# Designing a minibinder for Helicobacter pylori adenylate kinase

A leucine on a loop of Helicobacter pylori adenylate kinase was the landmark of this binding site, with four side chains of a 90-residue minibinder gathered around it. Elsewhere, the site mixed nonpolar patches with arginines and acidic residues.

Target sequence: MKQLFLIIGAPGSGKTTDAELIAKNNSEKIAHFSTGDLLRAESAKKTERGLLIEKFTSQGELVPLEIVVETILSAIKSSDKGIILIDGYPRSVEQMQALDKELSAQNEVVLKSVIEVEVSENTAKERVLGRSRGADDNEMVFHNRMRVFLDPLGEIQNFYKNKKVYKAINGERSIEEIVHEMQEYILSFGN

Starting binder: SEEEREIRRLIRRIERLLRRLFREDPRLQAEMYNAFDDLERRLRKAAGRISLREIIRRLRRFLRLVFAVYRLFRRARARGEKLLFIVVAP

Folding the sequences together gives this model.
Amino acid sequence: MKQLFLIIGAPGSGKTTDAELIAKNNSEKIAHFSTGDLLRAESAKKTERGLLIEKFTSQGELVPLEIVVETILSAIKSSDKGIILIDGYPRSVEQMQALDKELSAQNEVVLKSVIEVEVSENTAKERVLGRSRGADDNEMVFHNRMRVFLDPLGEIQNFYKNKKVYKAINGERSIEEIVHEMQEYILSFGN
Amino acid sequence: SEEEREIRRLIRRIERLLRRLFREDPRLQAEMYNAFDDLERRLRKAAGRISLREIIRRLRRFLRLVFAVYRLFRRARARGEKLLFIVVAP
Repeated sequence: MKQLFLIIGAPGSGKTTDAELIAKNNSEKIAHFSTGDLLRAESAKKTERGLLIEKFTSQGELVPLEIVVETILSAIKSSDKGIILIDGYPRSVEQMQALDKELSAQNEVVLKSVIEVEVSENTAKERVLGRSRGADDNEMVFHNRMRVFLDPLGEIQNFYKNKKVYKAINGERSIEEIVHEMQEYILSFGN
Repeated sequence: SEEEREIRRLIRRIERLLRRLFREDPRLQAEMYNAFDDLERRLRKAAGRISLREIIRRLRRFLRLVFAVYRLFRRARARGEKLLFIVVAP
């Protein structure tokens, strides 16, 4: 039985750094991947799915969502760690639904929680653009990225709250405080 | 160094293209920025272990990906197709 935790957050929330540190601090129990990590790793294998992913990525084609979800589950099942952190998925309702469908069809991987690292838009902007980057075009792109993150967020939050797996963590604190809280929460599910 | 200047030029060019080529599809644009952020993060972690020439090669591969995704986006839009996808940086 693998315990799955999804970590989501706006661009600039710090979620990837948090997840990486947690896995580093608990390397015997916890592994962390982004979806990009998983797809690149699968494409490096000589499997049928790996060759298919390599074809999509090398030819500049987009990786279909079905292949993404299959790769995520395969990587979780093949890990030697009991706890798996995935950051940056889901980013849309479609991605959420695709993963839920596949999780419901098997019992080797159990979604334990979806953790949102919350930051204010100003904090996220400062982290992404820096204080002195006042170019209007860069700020407009950031605001559009924030809107894209926020548009599905309410539906994603509600879905996981109804499954009683949603957790929000304040990302406005020091990295040490955030990592400590998140790591204690993850480990509280036992293993 | 000349390689450091080329890296800065490539990053600026990629950022400009992501902003301009995908402005009419905010979801795809956000995905392209997510992929570029991922590449930049991995390059920073590899700094000191890989050559500046290798960093340039990876940025140029990403630049090729930008144009390939743009062509795919243009074709899908002309057909009225929705794509369910993730963009994977090299």

Nothing here was measured; all structures and outcomes were computed. Each round mutated the current lead, the best binder so far, beginning with the starting design.

## Round 1: Asn34Gly/Ala68Ser

In binder helix 2, Asn34 hydrogen-bonded to target Arg145, while Ala68 in helix 3 rested against target Gly60. The two mutations left the predicted interaction essentially undisturbed and were not kept.

Gly34 only grazed target Arg145, and Ser68 still lay against target Gly60. The asparagine's hydrogen bond therefore seemed dispensable.

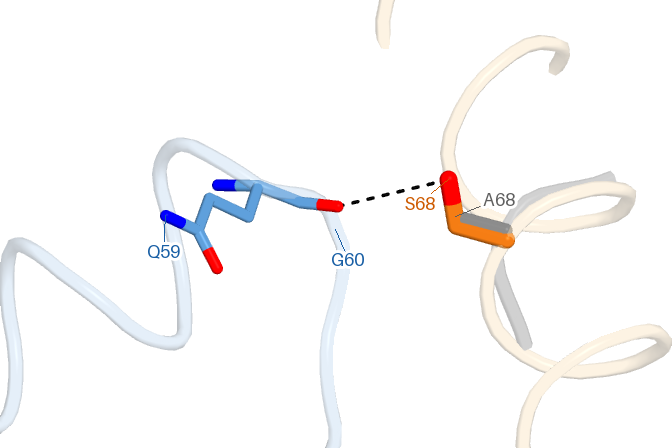
Ala68Ser beside target Gln59 and Gly60, with the old side chain gray, the new one orange and target residues blue. These views use one predicted model apiece and draw its polar contacts as dashes; the text counts only contacts that most of the models share.

## Round 2: Glu31Tyr/Arg41Ala

Both positions lay in binder helix 2. Glu31 formed a salt bridge with target Arg91, and Arg41 reached three target residues, touching Thr16, hydrogen-bonding to Thr17 and pairing with Glu20. Consider the double mutation: it greatly hurt predicted binding and was discarded.

The binder could not be placed on the target with confidence. Removing two salt bridges was a plausible cause, but this round could not apportion the blame.

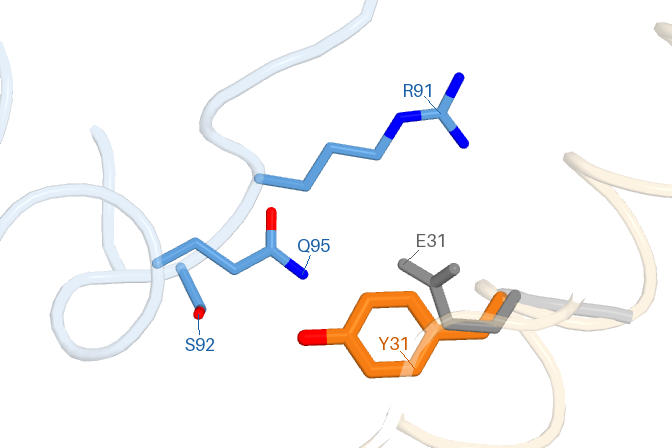
Glu31Tyr with target Arg91, Ser92 and Gln95.

## Round 3: Phe85Ile/Ala89Glu

In the binder's C-terminal loop, Phe85 leaned on the target's landmark leucine, Leu62, and the backbone of Ala89 hydrogen-bonded to target Arg40. According to the prediction, this variant bound far worse than the current lead, which was retained.

Ile85 still touched target Leu62, and Glu89 exchanged the backbone bond for a salt bridge to target Arg40. However, binder Val69 left target Leu62, and binder Leu84 lost its packing and backbone bond with target Leu65. One or both mutations may have unseated the loop despite the new charge pair.

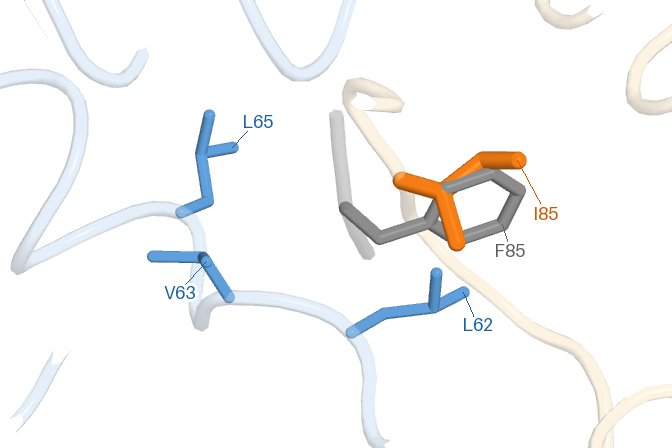
Phe85Ile with target Leu62, Val63 and Leu65.

## Round 4: Phe85Met

Binder Phe85, whose ring lay against target Leu62, next became methionine. With this mutation, the modelled interaction was about as strong as before, and the lead stood.

Met85 preserved the contact, although binder Leu84 no longer packed against target Leu65. An aromatic ring was apparently unnecessary when a flexible nonpolar chain could cover the leucine.

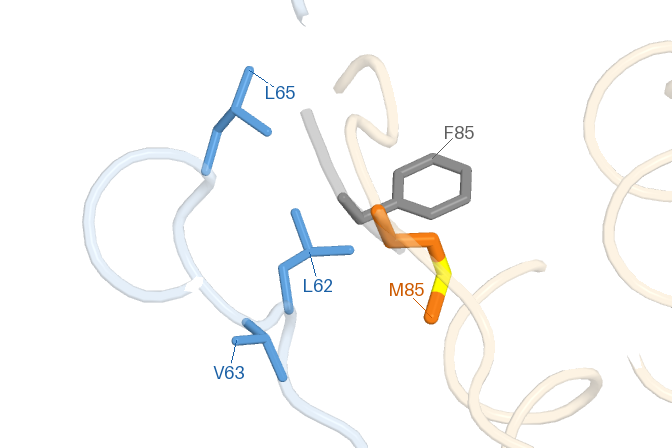
Phe85Met with target Leu62, Val63 and Leu65.

## Round 5: Arg42Gln/Ala68Asn

Arg42 in binder helix 2 pressed against target Arg40, bringing two positive charges together, and binder Ala68 touched target Gly60. As for their replacement by two amides, it hardly changed predicted binding and was not adopted.

Gln42 stayed against target Arg40 and hydrogen-bonded to target Asp37, while Asn68 still met target Gly60. The contacts did not explain why relieving an apparent repulsion brought no gain.

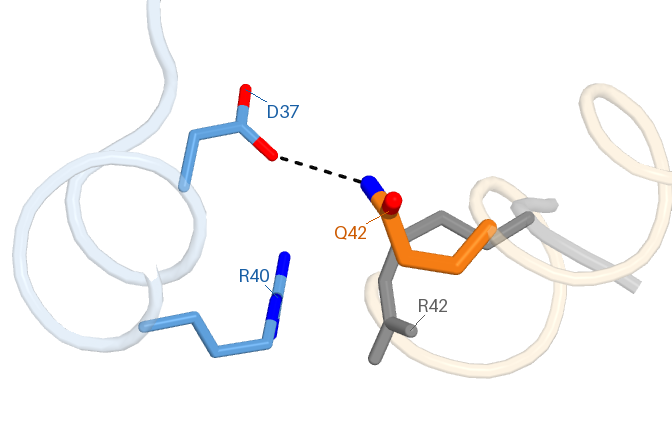
Arg42Gln with target Asp37 and Arg40.

## Round 6: Arg27Asn/Tyr33Asp

In binder helix 2, Arg27 formed a salt bridge with target Glu94, and Tyr33 lay across target Val141 and Arg145. The variant was predicted to bind far worse than the current lead and was dropped.

Asn27 merely brushed target Val148. Asp33 touched target Arg145 without forming a salt bridge and no longer reached target Val141. The lost charge pair, the missing ring or aspartate's poor fit to a helix could each have contributed.

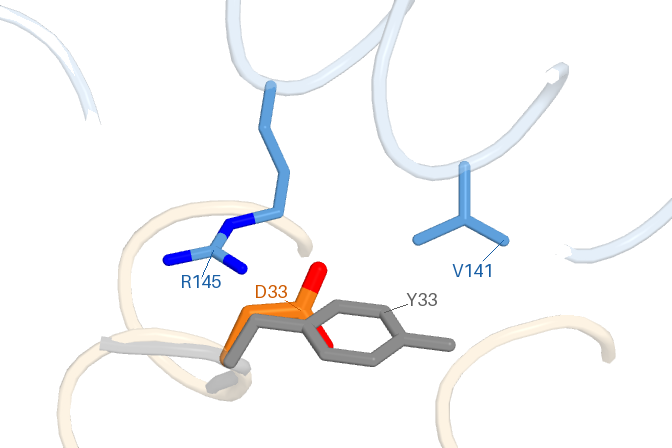
Tyr33Asp with target Val141 and Arg145.

## Round 7: Phe85Tyr

This mutation added a hydroxyl to the binder ring that rested on target Leu62. The addition left the computed interaction much the same, so phenylalanine stayed.

Tyr85 packed against the same leucine. As with methionine, supplying nonpolar surface seemed to matter more than the side chain's exact identity.

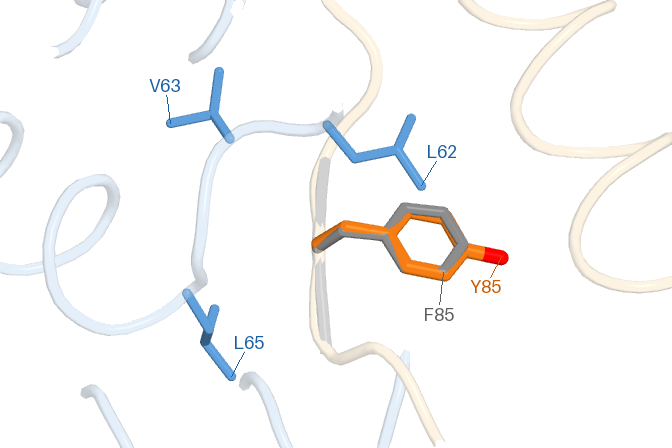
Phe85Tyr with target Leu62, Val63 and Leu65.

## Round 8: Ala89Trp

Binder Ala89 held target Arg40 through its backbone. Take tryptophan in its place: it hurt predicted binding and was rejected.

Trp89 made only glancing contact with that arginine, and binder Leu84 lost its hold on target Leu65 and Glu94. Since Leu84 had also loosened in round 3, a larger residue at position 89 may have disturbed the seating of the whole loop.

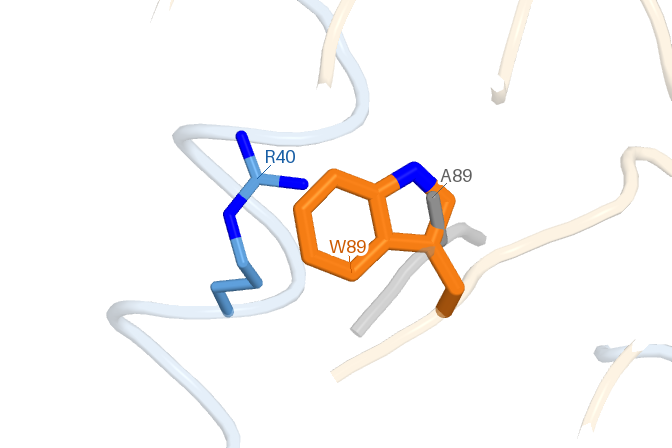
Ala89Trp with target Arg40.

## Round 9: Leu72Gln

Leu72 in binder helix 3 made a nonpolar contact with target Leu62. Owing to its mutation to glutamine, the predicted interaction was reinforced, and this variant became the current lead.

Gln72 hydrogen-bonded to the backbone of target Gln59 and lay against target Glu61. Binder Val69 shifted from target Leu62 to Gly60, which binder Ala68 released, and binder Leu84 lost its backbone bond to target Leu65. Glutamine probably suited this target loop because an amide can engage exposed backbone groups, as leucine cannot.

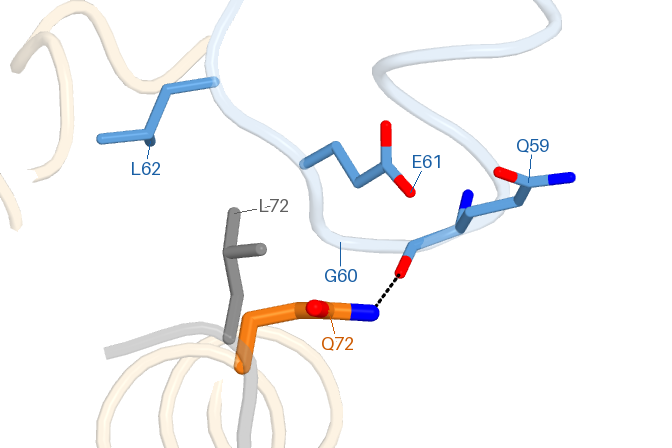
Leu72Gln with target Gln59, Gly60, Glu61 and Leu62.

## Round 10: Ala30Gln/Ile86Val

In the new lead, Ala30 of helix 2 touched target Arg145 and Val148, and Ile86 of the terminal loop touched target Val68. According to the prediction, the double mutant bound better than the current lead, and both mutations were carried forward.

Gln30 spanned target Arg91 and Val148. Val86 kept target Val68 and restored a backbone hydrogen bond with target Val63 seen in the starting design. In binder helix 1, Glu15 gained target Val141 and Arg145, while Arg19 left target Asp137 and Val141 for Met140. The binder may have settled into a better fit, but neither mutation could be credited alone.

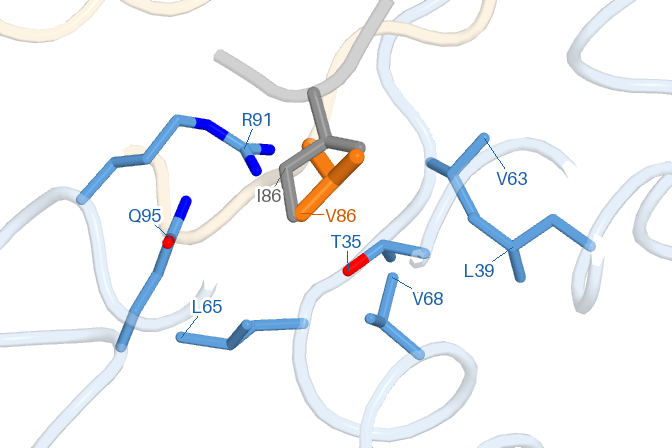
Ile86Val with target residues including Thr35, Leu39, Val63 and Val68.

## Round 11: Glu15Asp/Val86Ala

Binder Glu15 now touched target Val141 and formed a salt bridge with target Arg145, while binder Val86 engaged target Val63 and Val68. Consider shortening both side chains: this sharply reduced predicted binding, and the lead was unchanged.

Asp15 lost both partners and just skimmed target Asn138. Ala86 kept the backbone bond but no longer met target Val68. Either residue may simply have been too short, even though aspartate preserved the charge.

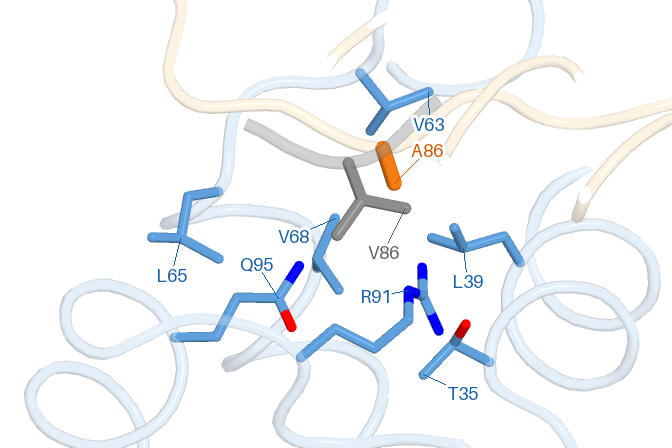
Val86Ala with target residues including Leu39, Val63 and Val68.

## Round 12: Glu31Tyr

Binder Glu31, which paired with target Arg91 and now hydrogen-bonded to target Gln95, was this time mutated alone. Because of the tyrosine, the modelled interaction was severely undermined, and glutamate was retained.

Tyr31 hydrogen-bonded to target Ser92 and packed against it and target Gln95, but the salt bridge was gone. Binder Gln72 and Leu83 also lost their packing against target Leu62. Neutral contacts apparently could not replace the charge pair, and this mutation may have been enough to explain round 2.

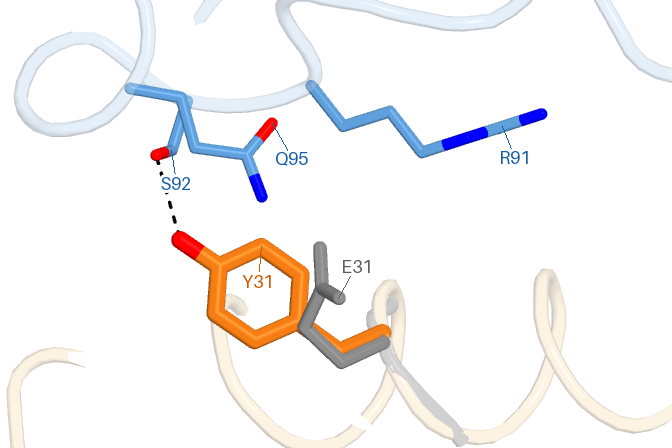
Glu31Tyr with target Arg91, Ser92 and Gln95.

## Round 13: Glu15Arg/Val86Phe

These mutations reversed the charge of binder Glu15, the partner of target Arg145, and enlarged binder Val86 beside target Val68. The variant was predicted to bind worse than the current lead and was set aside.

Arg15 found no lasting contact, perhaps because target Arg145 repelled it. Phe86 kept the backbone bond and touched target Thr35, Leu39, Val68 and Arg91. Whether the ring helped or harmed could not be separated from the charge reversal.

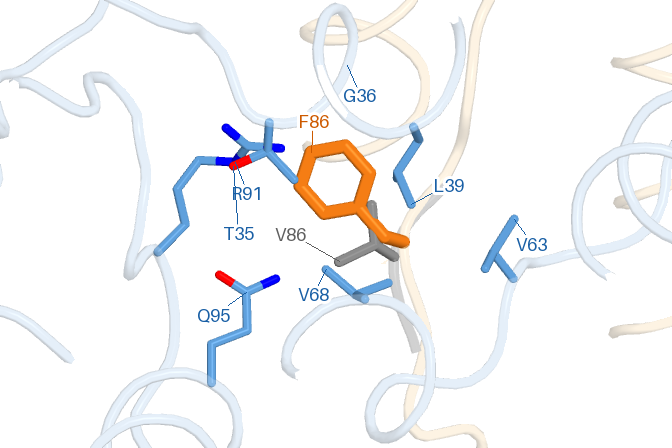
Val86Phe with target residues including Thr35, Leu39, Val68 and Arg91.

## Round 14: Leu84Pro/Val86Phe

Binder Leu84 shared a backbone hydrogen bond with target Leu65 and packed against it and target Glu94; binder Val86 lay against target Val68. As for this pair of mutations, it greatly weakened predicted binding and was not kept.

Pro84 instead touched target Leu62 and Pro64. Phe86 again made broad contact, but binder Glu15 lost its target partners. Proline lacks an amide hydrogen and constrains the backbone, so it probably disrupted the pairing of the loops, although phenylalanine may have shared the blame.

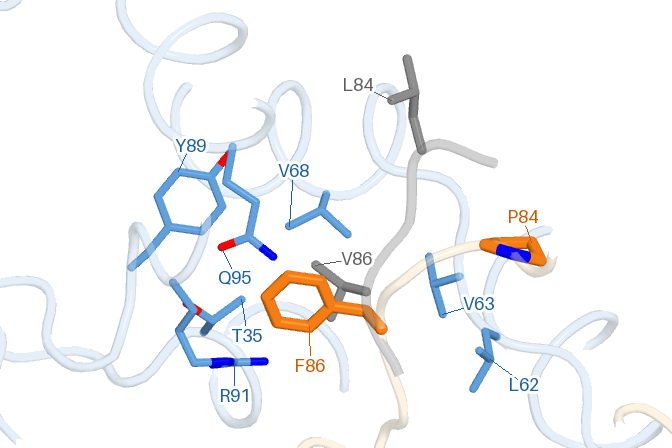
Leu84Pro/Val86Phe with target residues including Leu62, Val63, Val68 and Tyr89.

## Round 15: Val86Gln

Binder Val86, the nonpolar neighbor of target Val68, became a longer, polar glutamine. According to the prediction, this variant bound worse than the current lead, so valine stayed.

Gln86 kept the backbone bond, hydrogen-bonded to target Thr35 and touched target Leu39, but lost target Val68. Binder Glu15 again disengaged. The new polar bond probably did not repay the lost packing and the more distant disturbance.

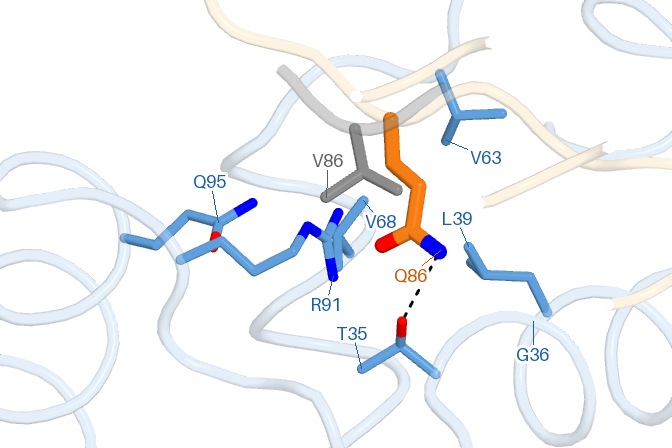
Val86Gln with target residues including Thr35, Leu39, Val63 and Val68.

## The resulting design and the target's preferences

The best design was Ala30Gln/Leu72Gln/Ile86Val. It was predicted to bind better than the starting binder, and its interface was modelled with confidence.

Final sequence: SEEEREIRRLIRRIERLLRRLFREDPRLQQEMYNAFDDLERRLRKAAGRISLREIIRRLRRFLRLVFAVYRQFRRARARGEKLLFVVVAP

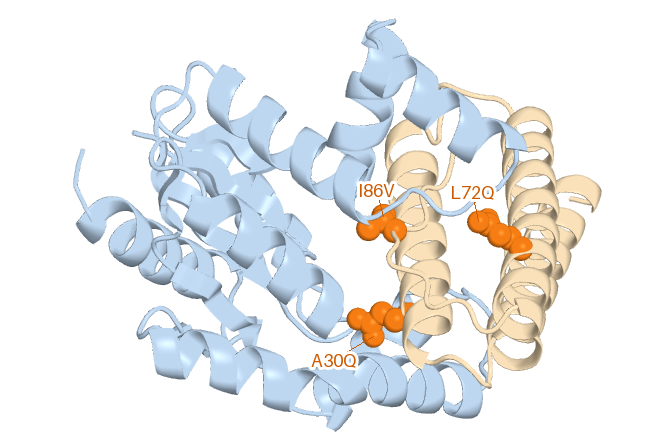
The whole final complex, with the target pale blue, the binder pale orange and side chains that differ from the start as orange spheres.

The predictions favored a binder whose helices complemented the target's charges. The clearest case was glutamate at binder position 31, facing target Arg91. Evidence from double mutants also supported keeping binder Glu15 near target Arg145, Arg27 near target Glu94, Arg41 near target Glu20, and the ring of Tyr33 against target Arg145.

Around target Leu62, they favored glutamine at binder position 72, which in the final model hydrogen-bonded to that leucine's backbone. In the binder's terminal loop, they favored leucine at 84 and a compact nonpolar valine at 86, backbone-paired with target Leu65 and Val63 respectively, and a small alanine at 89. Position 85 accepted phenylalanine, methionine or tyrosine, and binder positions 34, 42 and 68 tolerated the replacements tried.

The predictions argued against tyrosine at binder position 31, glutamine at 86 and bulk at 89, and less certainly against proline at 84 or a shortened or positive side chain at 15. Additional contacts were no assurance of stronger predicted binding when existing salt bridges or loop packing were lost along the way.